Side-chain replacements in a nanobody against UPF0235 protein ENG10_03385

A lone tyrosine stood out among the strand residues of the site examined on UPF0235 protein ENG10_03385, from a Candidatus Bathyarchaeota archaeon. The binder was a 117-residue nanobody (VHH). All structures and binding outcomes described here were obtained by computation, and none was measured.

Target sequence, possibly one domain of the protein: MKNSECAVSIKETKEGTIIKVYVKPKSKRFSIKFENNEIIVHCTEPPIKGRANREIEKKLSKIFKVKTIILSGHSSQHKYILIQGLSFEKVKHVLSNFESKGRTVSS

Starting nanobody sequence: DVQLVESGGGVVQPGGSLRLSCVASGYTSGLGEMGWYRQAPGKEREKVAHIVRFAFPEYADSAKGRFTISRDESKNTVYLQMNSLRPEDTAAYYCRANNAFSRKDYWGQGTLVTVSS

Here is the predicted structure of the unmutated complex.
Amino acid sequence: MKNSECAVSIKETKEGTIIKVYVKPKSKRFSIKFENNEIIVHCTEPPIKGRANREIEKKLSKIFKVKTIILSGHSSQHKYILIQGLSFEKVKHVLSNFESKGRTVSS
Amino acid sequence: DVQLVESGGGVVQPGGSLRLSCVASGYTSGLGEMGWYRQAPGKEREKVAHIVRFAFPEYADSAKGRFTISRDESKNTVYLQMNSLRPEDTAAYYCRANNAFSRKDYWGQGTLVTVSS
């Protein structure tokens, strides 16, 4: 993940760090990728009855080991997600390590 | 629940400026998104701008370069600074807030902006 992409899609606040993501549901596995200066979150659940949103919050909370909350875009593929209590640098570090590994083990 | 009270509307000449304020009261810690919509006579209500928490402003094309949204955490207030106003900006402006957990929308009663010579 490039530093210029971090500045556009990741911003630290008093509550933690907010990331802007684009969600691709109904994927074969959960993963995080970077394309066109965007953070792409692939999730496995369909985007119905909040299933994709719950998977995203659950998986990201496990990856970051803190609570994550969709702040905006619950009904949109473009979402803003708060990663509670973590700094910009910590969030950037975790995302870079996860991307290089290529996937998360399911629940 | 959340209550939203707008202020700052009025009559201004083309090229002028106005600053709208929206004070949120009640349970405001759950609000993830706040913003401004407007409705001109005979038209559908349209988004003008929103801000996610205190960090990510986003603008409709009609507002880019002329309007600035900001949010003051300590005052539970969102602002819309409107510069270079044009007659087509004449509308009722409504504050909206959305709770990130319940996804419930809250709306203010609106404040009227009239841009005319």
């Amino acid at each position: 993940m490039k530093n210029s992409e971090c500045a556009v899609s990741i911003k630290e606040t008093k509550e933690g760090t907010i990331i802007k993501v684009y969600v691709k549901p109904k994927s074969k596995r959960f993963s995080i990728k970077f394309e066109n200066n965007e953070i792409i979150v692939h999730c496995t659940e369909p985007p119905i009855k909040g299933r994709a949103n719950r998977e995203i919050e659950k998986k990201l909370s496990k990856i970051f080991k803190v609570k994550t909350i969709i702040l905006s875009g619950h009904s949109s593929q473009h979402k803003y997600i708060l990663i509670q209590g973590l700094s910009f640098e910590k969030v950037k570090h975790v995302l870079s390590n996860f991307e290089s590994k290529g996937r998360t083990v399911s629940s | 629940d959340v209550q939203l009270v707008e202020s700052g509307g009025g009559v201004v000449q083309p090229g002028g400026s106005l600053r709208l304020s929206c004070v949120a009261s009640g349970y405001t810690s759950g609000l993830g998104e706040m913003g401004w919509y407007r409705q001109a006579p005979g038209k559908e209500r349209e988004k003008v701008a929103h801000i996610v928490r205190f960090a990510f402003p986003e603008y409709a094309d009609s507002a880019k370069g002329r309007f600035t949204i900001s949010r003051d955490e300590s005052k539970n207030t969102v602002y819309l600074q409107m510069n270079s106003l044009r007659p087509e900006d004449t509308a009722a402006y409504y504050c909206r807030a959305n709770n990130a957990f319940s996804r419930k929308d809250y709306w203010g009663q609106g404040t009227l902006v009239t841009v005319s010579s």

Residues were numbered sequentially along each chain, without an antibody numbering scheme. The tyrosine, target Y80, shared the strands with I10, K11, I18, K20, I69, L71 and S72, while E15 and H74 lay in loops. The nanobody began with CDR2 against K11, E15, I18, L71, S72 and Y80, CDR1 at S72, and CDR3 against I69, L71 and H74. All replacements were in the nanobody, and each mutant was compared with the best design so far, called the template.

(1) R53Y, F56R and E58D were combined in CDR2, and computed binding went down. In the template, R53 formed a salt bridge with target E15 and lay along I18 and L71, F56 rested against target K11, I18 and Y80, and E58 was hydrogen-bonded to Y80. The mutant could not be placed reliably on the target. Removing the charge opposite E15, adding a positive one near K11 and shortening the acid could each have contributed. The template was kept.

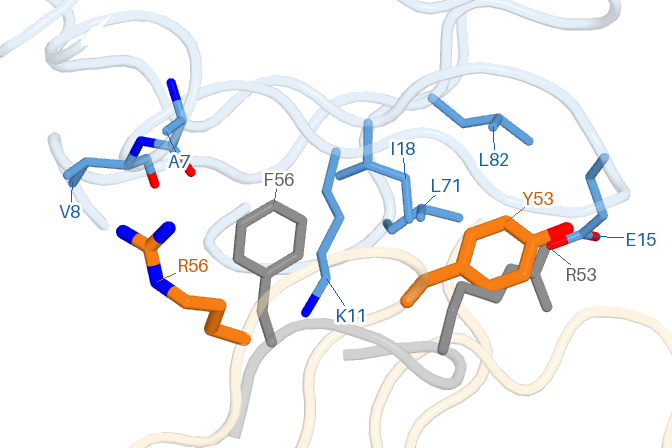
R53Y and F56R laid onto the template's pose near target K11, E15, I18 and L71, with old side chains gray, new ones orange and target residues blue. Throughout, dashed lines are the polar contacts of just the one model drawn; a bond that most other predictions lack is treated as absent in the text.

(2) With R103K in CDR3, computed binding went down. The arginine had lain against target H74, whereas the lysine mutant had no dependable binding geometry. Because the charge was conserved, arginine's flat guanidinium group may have been what suited the histidine ring. R103 was retained.

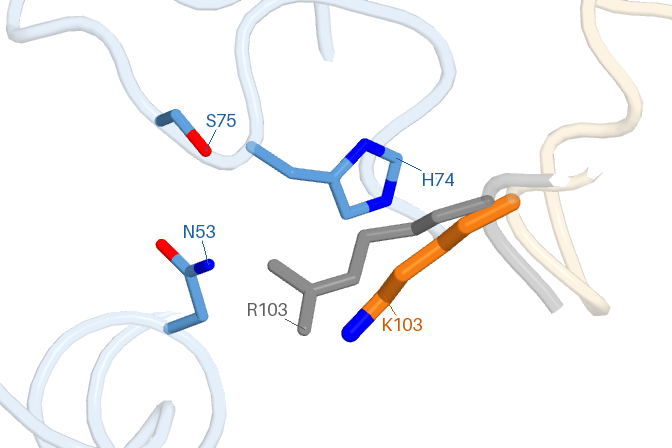
R103K beside target H74 and S75.

(3) F56N in CDR2 sent computed binding down. The phenyl ring had covered target I18, Y80 and the side chain of K11, and with asparagine the model settled on no trustworthy arrangement. A small polar amide was probably a poor cover for this largely nonpolar surface. The template was unchanged.

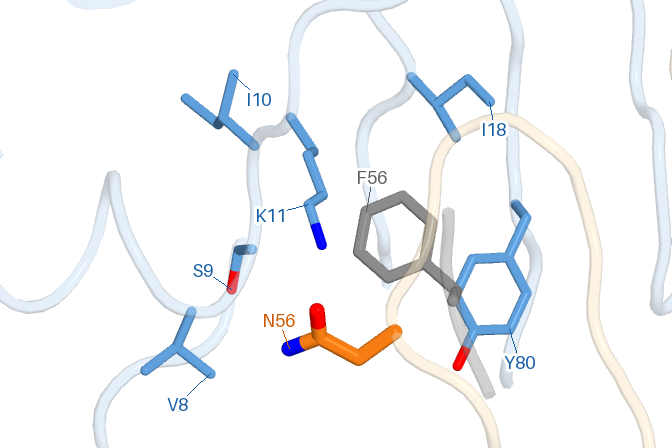
F56N laid onto the template's pose, with target K11, I18 and Y80.

(4) Computed binding went up with P57A in CDR2. Neither proline nor alanine made a persistent contact with the target, but the adjacent nanobody residue, F56, now also reached target I10 and K20. Removing proline's backbone constraint may have let the ring settle more fully onto the strands. This mutant became the template.

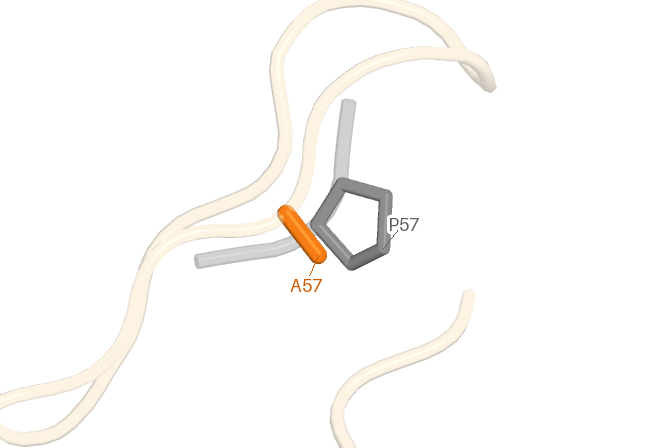
P57A, with no target residue near enough to be drawn.

(5) H50F was made in CDR2, and computed binding went up. Histidine had only grazed target Y80, whereas phenylalanine sat against it, and nanobody E58 also came to lie against that tyrosine. The larger, less polar ring probably enclosed Y80 better. H50F was carried forward.

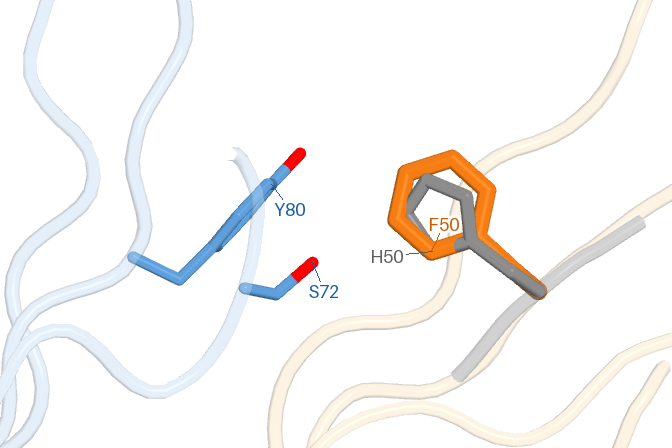
H50F beside target S72 and Y80.

(6) For R53K and F56I in CDR2, together with F101L in CDR3, computed binding went down sharply. K53 kept the salt bridge to target E15 and the contact with L71 but lost I18. F56 had by now spread over target S9, I10, K11, I18, I19, K20 and Y80, of which isoleucine held only K11, I18 and Y80. L101 met target I69, as phenylalanine had. The reduced CDR2 footprint was a plausible cause, although no replacement was isolated here. None was adopted.

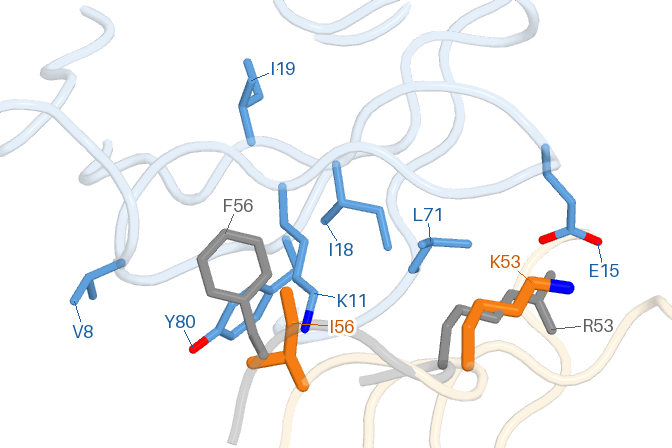
F56I and R53K among target K11, E15, I18, L71 and Y80.

(7) F56L alone drove computed binding far down. Leucine retained target K11, I18 and Y80 but gave up S9, I10, I19 and K20, and nanobody A55 no longer rested against K11. Hydrophobic character was apparently insufficient at this position, where a broad, flat ring covered more of the target than a branched chain did. F56 stayed.

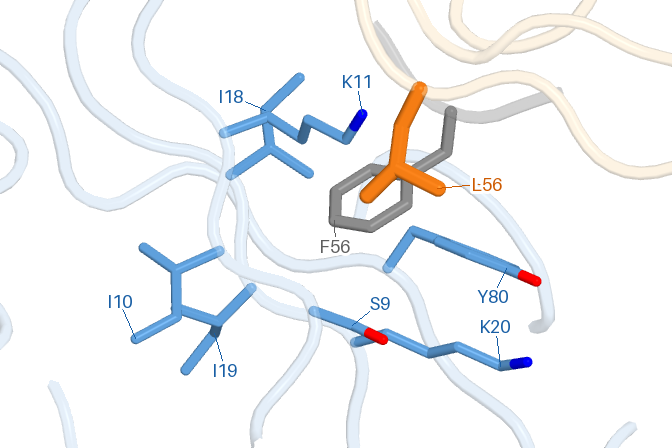
F56L with target S9, I10, K11, I18, I19, K20 and Y80.

(8) When S29P and G32A in CDR1 were joined by F101Y in CDR3, computed binding went up. Position 29 had no lasting target contact before or after. The methyl group of A32 met target L71, which glycine had scarcely reached, and Y101 took over the phenylalanine's contact with target I69. Nanobody A100 lost its backbone hydrogen bond to target H74. Better filling beside L71 or a stiffer CDR1 might have outweighed that loss, but the contributions could not be separated. All three replacements entered the template.

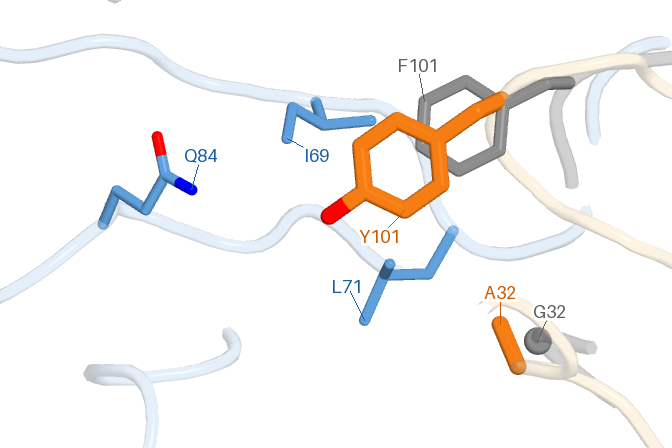
F101Y and G32A near target I69, L71 and Q84.

(9) K104R in CDR3 left computed binding essentially level. Neither side chain engaged the target consistently, so the exchange of one basic residue for another probably altered little at the interface. The template kept K104.

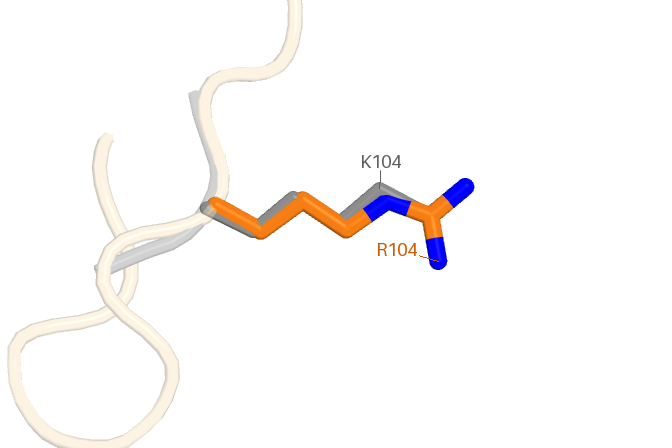
K104R, with no target residue within drawing range.

(10) Computed binding was about the same after Y101M in CDR3. Tyrosine had lain against target I69, and methionine only brushed it. Close aromatic contact at this edge of the site therefore seemed to add little. Y101 remained.

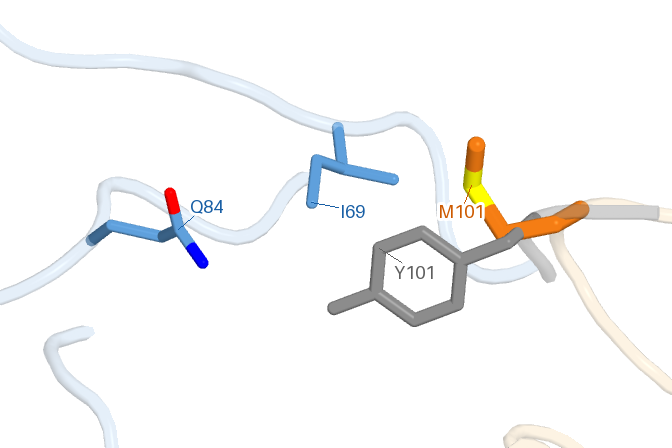
Y101M near target I69 and Q84.

(11) A100P in CDR3 produced no appreciable change in computed binding. Proline rested against target L71 just as alanine had, suggesting that either compact nonpolar residue served there. The replacement was not carried forward.

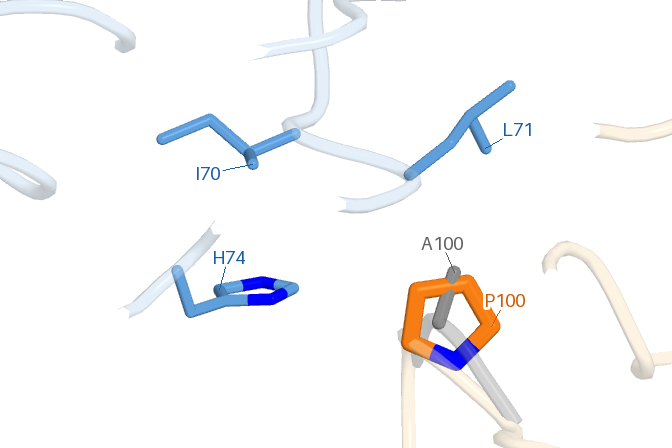
A100P beside target I70, L71 and H74.

(12) E58D in CDR2 was combined with N98Q and R103G in CDR3, and computed binding went down. E58 had formed a salt bridge with target K20 and had both hydrogen-bonded to and lain against Y80. Aspartate, shorter by a methylene group, kept only a marginal contact with Y80. Glycine at 103 gave up target H74, while position 98 had no steady partner in either form. Lost reach at 58, at 103 or at both could have accounted for the decline. The template stood.

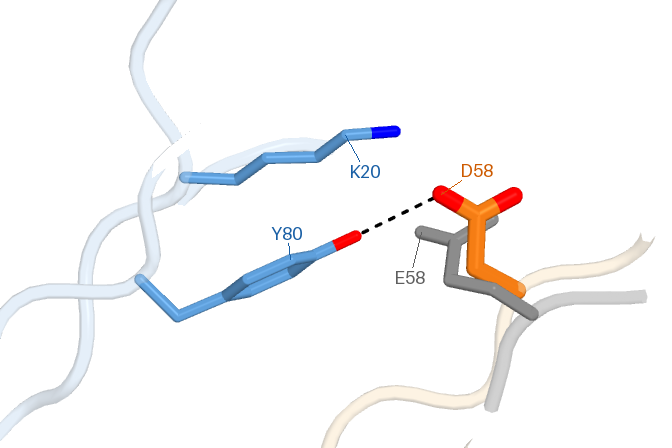
E58D with target K20 and Y80.

(13) With F56W in CDR2, computed binding went down. Tryptophan preserved the ring's contacts in this template, with target S9, K11, I18, K20 and Y80, and added I10. Nanobody A100 also regained its backbone hydrogen bond to target H74. These contacts did not explain the decline, although the bulkier indole may have fitted less comfortably. Phenylalanine was retained.

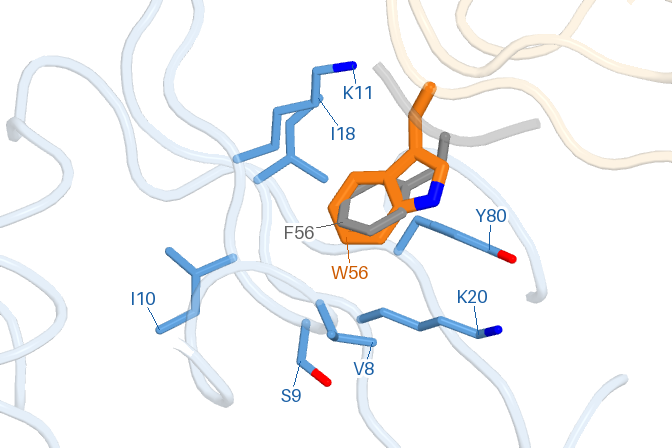
F56W among target S9, I10, K11, I18, K20 and Y80.

(14) F50Y and R53V in CDR2, with R103A in CDR3, took computed binding steeply down. The original residues had engaged target Y80 (F50), E15, I18 and L71 (R53), and H74 (R103), but no credible complex emerged for the mutant. Valine could not form the salt bridge, alanine lacked arginine's reach, and tyrosine brought a hydroxyl into an aromatic contact. Their separate effects were unresolved, and the mutant was set aside.

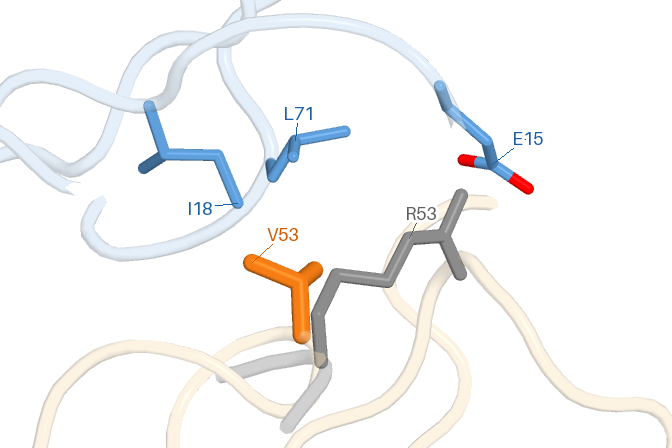
R53V near target E15, I18 and L71.

(15) Computed binding went down markedly for A32V in CDR1 paired with R103N in CDR3. Valine still touched target L71, but the neighboring nanobody residue, E33, no longer lay against target S72. Asparagine failed to maintain the arginine's contact with target H74. Crowding by the branched valine was possible, and the loss at H74 was consistent with the earlier mutants lacking R103, but neither cause was isolated. The template was unchanged.

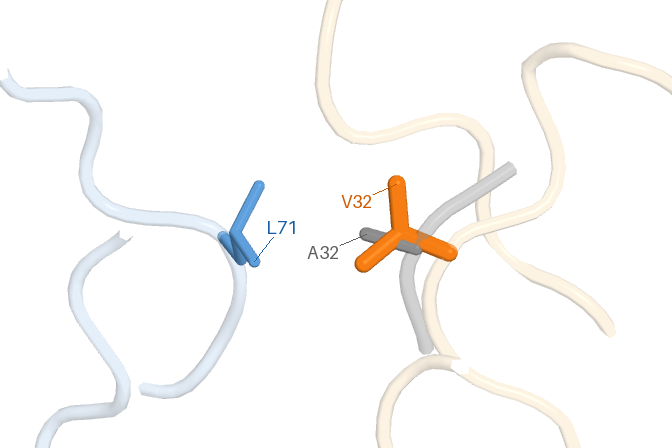
A32V beside target L71.

(16) F54D in CDR2 and S102T in CDR3 were made together, and computed binding went up. F54 had had no regular target partner, and aspartate made only glancing contact with target T13. Position 102 lacked a steady contact as either residue. Nanobody R53 lost its contact with target L71, and a salt bridge from nanobody E73 to target K14 disappeared. The contacts thus offered no clear explanation for the gain. Both replacements were adopted.

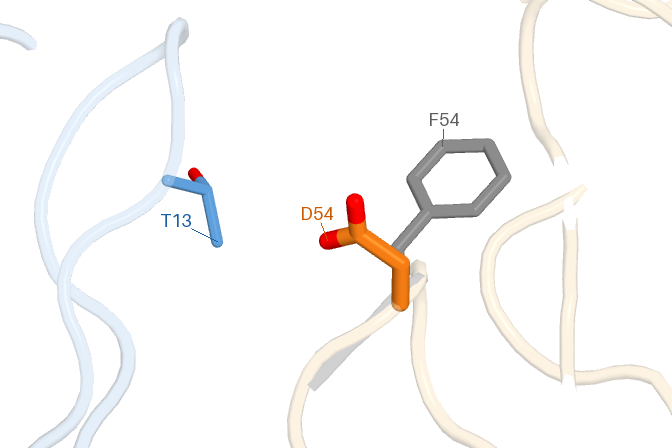
F54D near target T13.

Mutant 16 was the best design overall, carrying S29P, G32A, H50F, F54D, P57A, F101Y and S102T. Its computed binding was far above that of the starting nanobody, and its interface was predicted with confidence.

Final nanobody sequence: DVQLVESGGGVVQPGGSLRLSCVASGYTPGLAEMGWYRQAPGKEREKVAFIVRDAFAEYADSAKGRFTISRDESKNTVYLQMNSLRPEDTAAYYCRANNAYTRKDYWGQGTLVTVSS

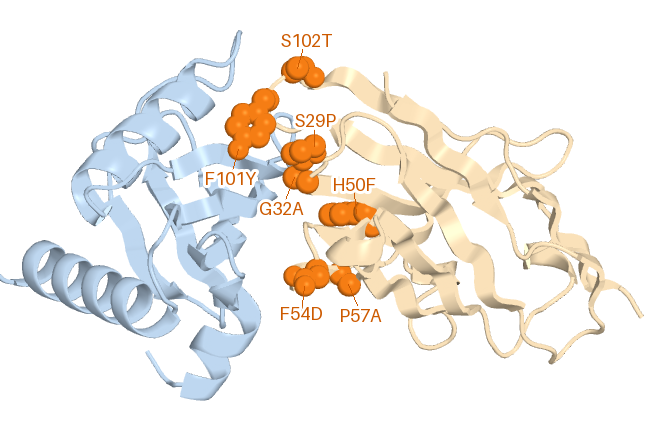
The final complex, with the target pale blue, the nanobody pale orange and the side chains that differ from the start shown as orange spheres.

Taken together, the predictions favored an interface carried mainly by CDR2 and organized around target Y80. Phenylalanine at nanobody position 56 spanned target S9, I10, K11, I18, K20 and Y80, and did better with alanine than with proline beside it at 57. Phenylalanine was also preferred to histidine at 50, against Y80. The best design kept a glutamate at 58 long enough to reach target K20 and Y80, and an arginine at 53 paired with target E15, although both were varied only in combination. Nanobody E33, V52 and A55 were never varied and held contacts with target S72, L71 and K11, respectively.

Around this core, the predictions favored arginine at nanobody position 103 against target H74 and were compatible with compact nonpolar residues at 32 and 100 against target L71. Positions 101 and 104 tolerated the single replacements tried. The clearest changes to avoid were polar, aliphatic or larger aromatic side chains at 56 and lysine at 103. Shortening the side chains at 53, 58 or 103 and placing valine at 32 were also associated with weaker computed binding, though only in combined mutants.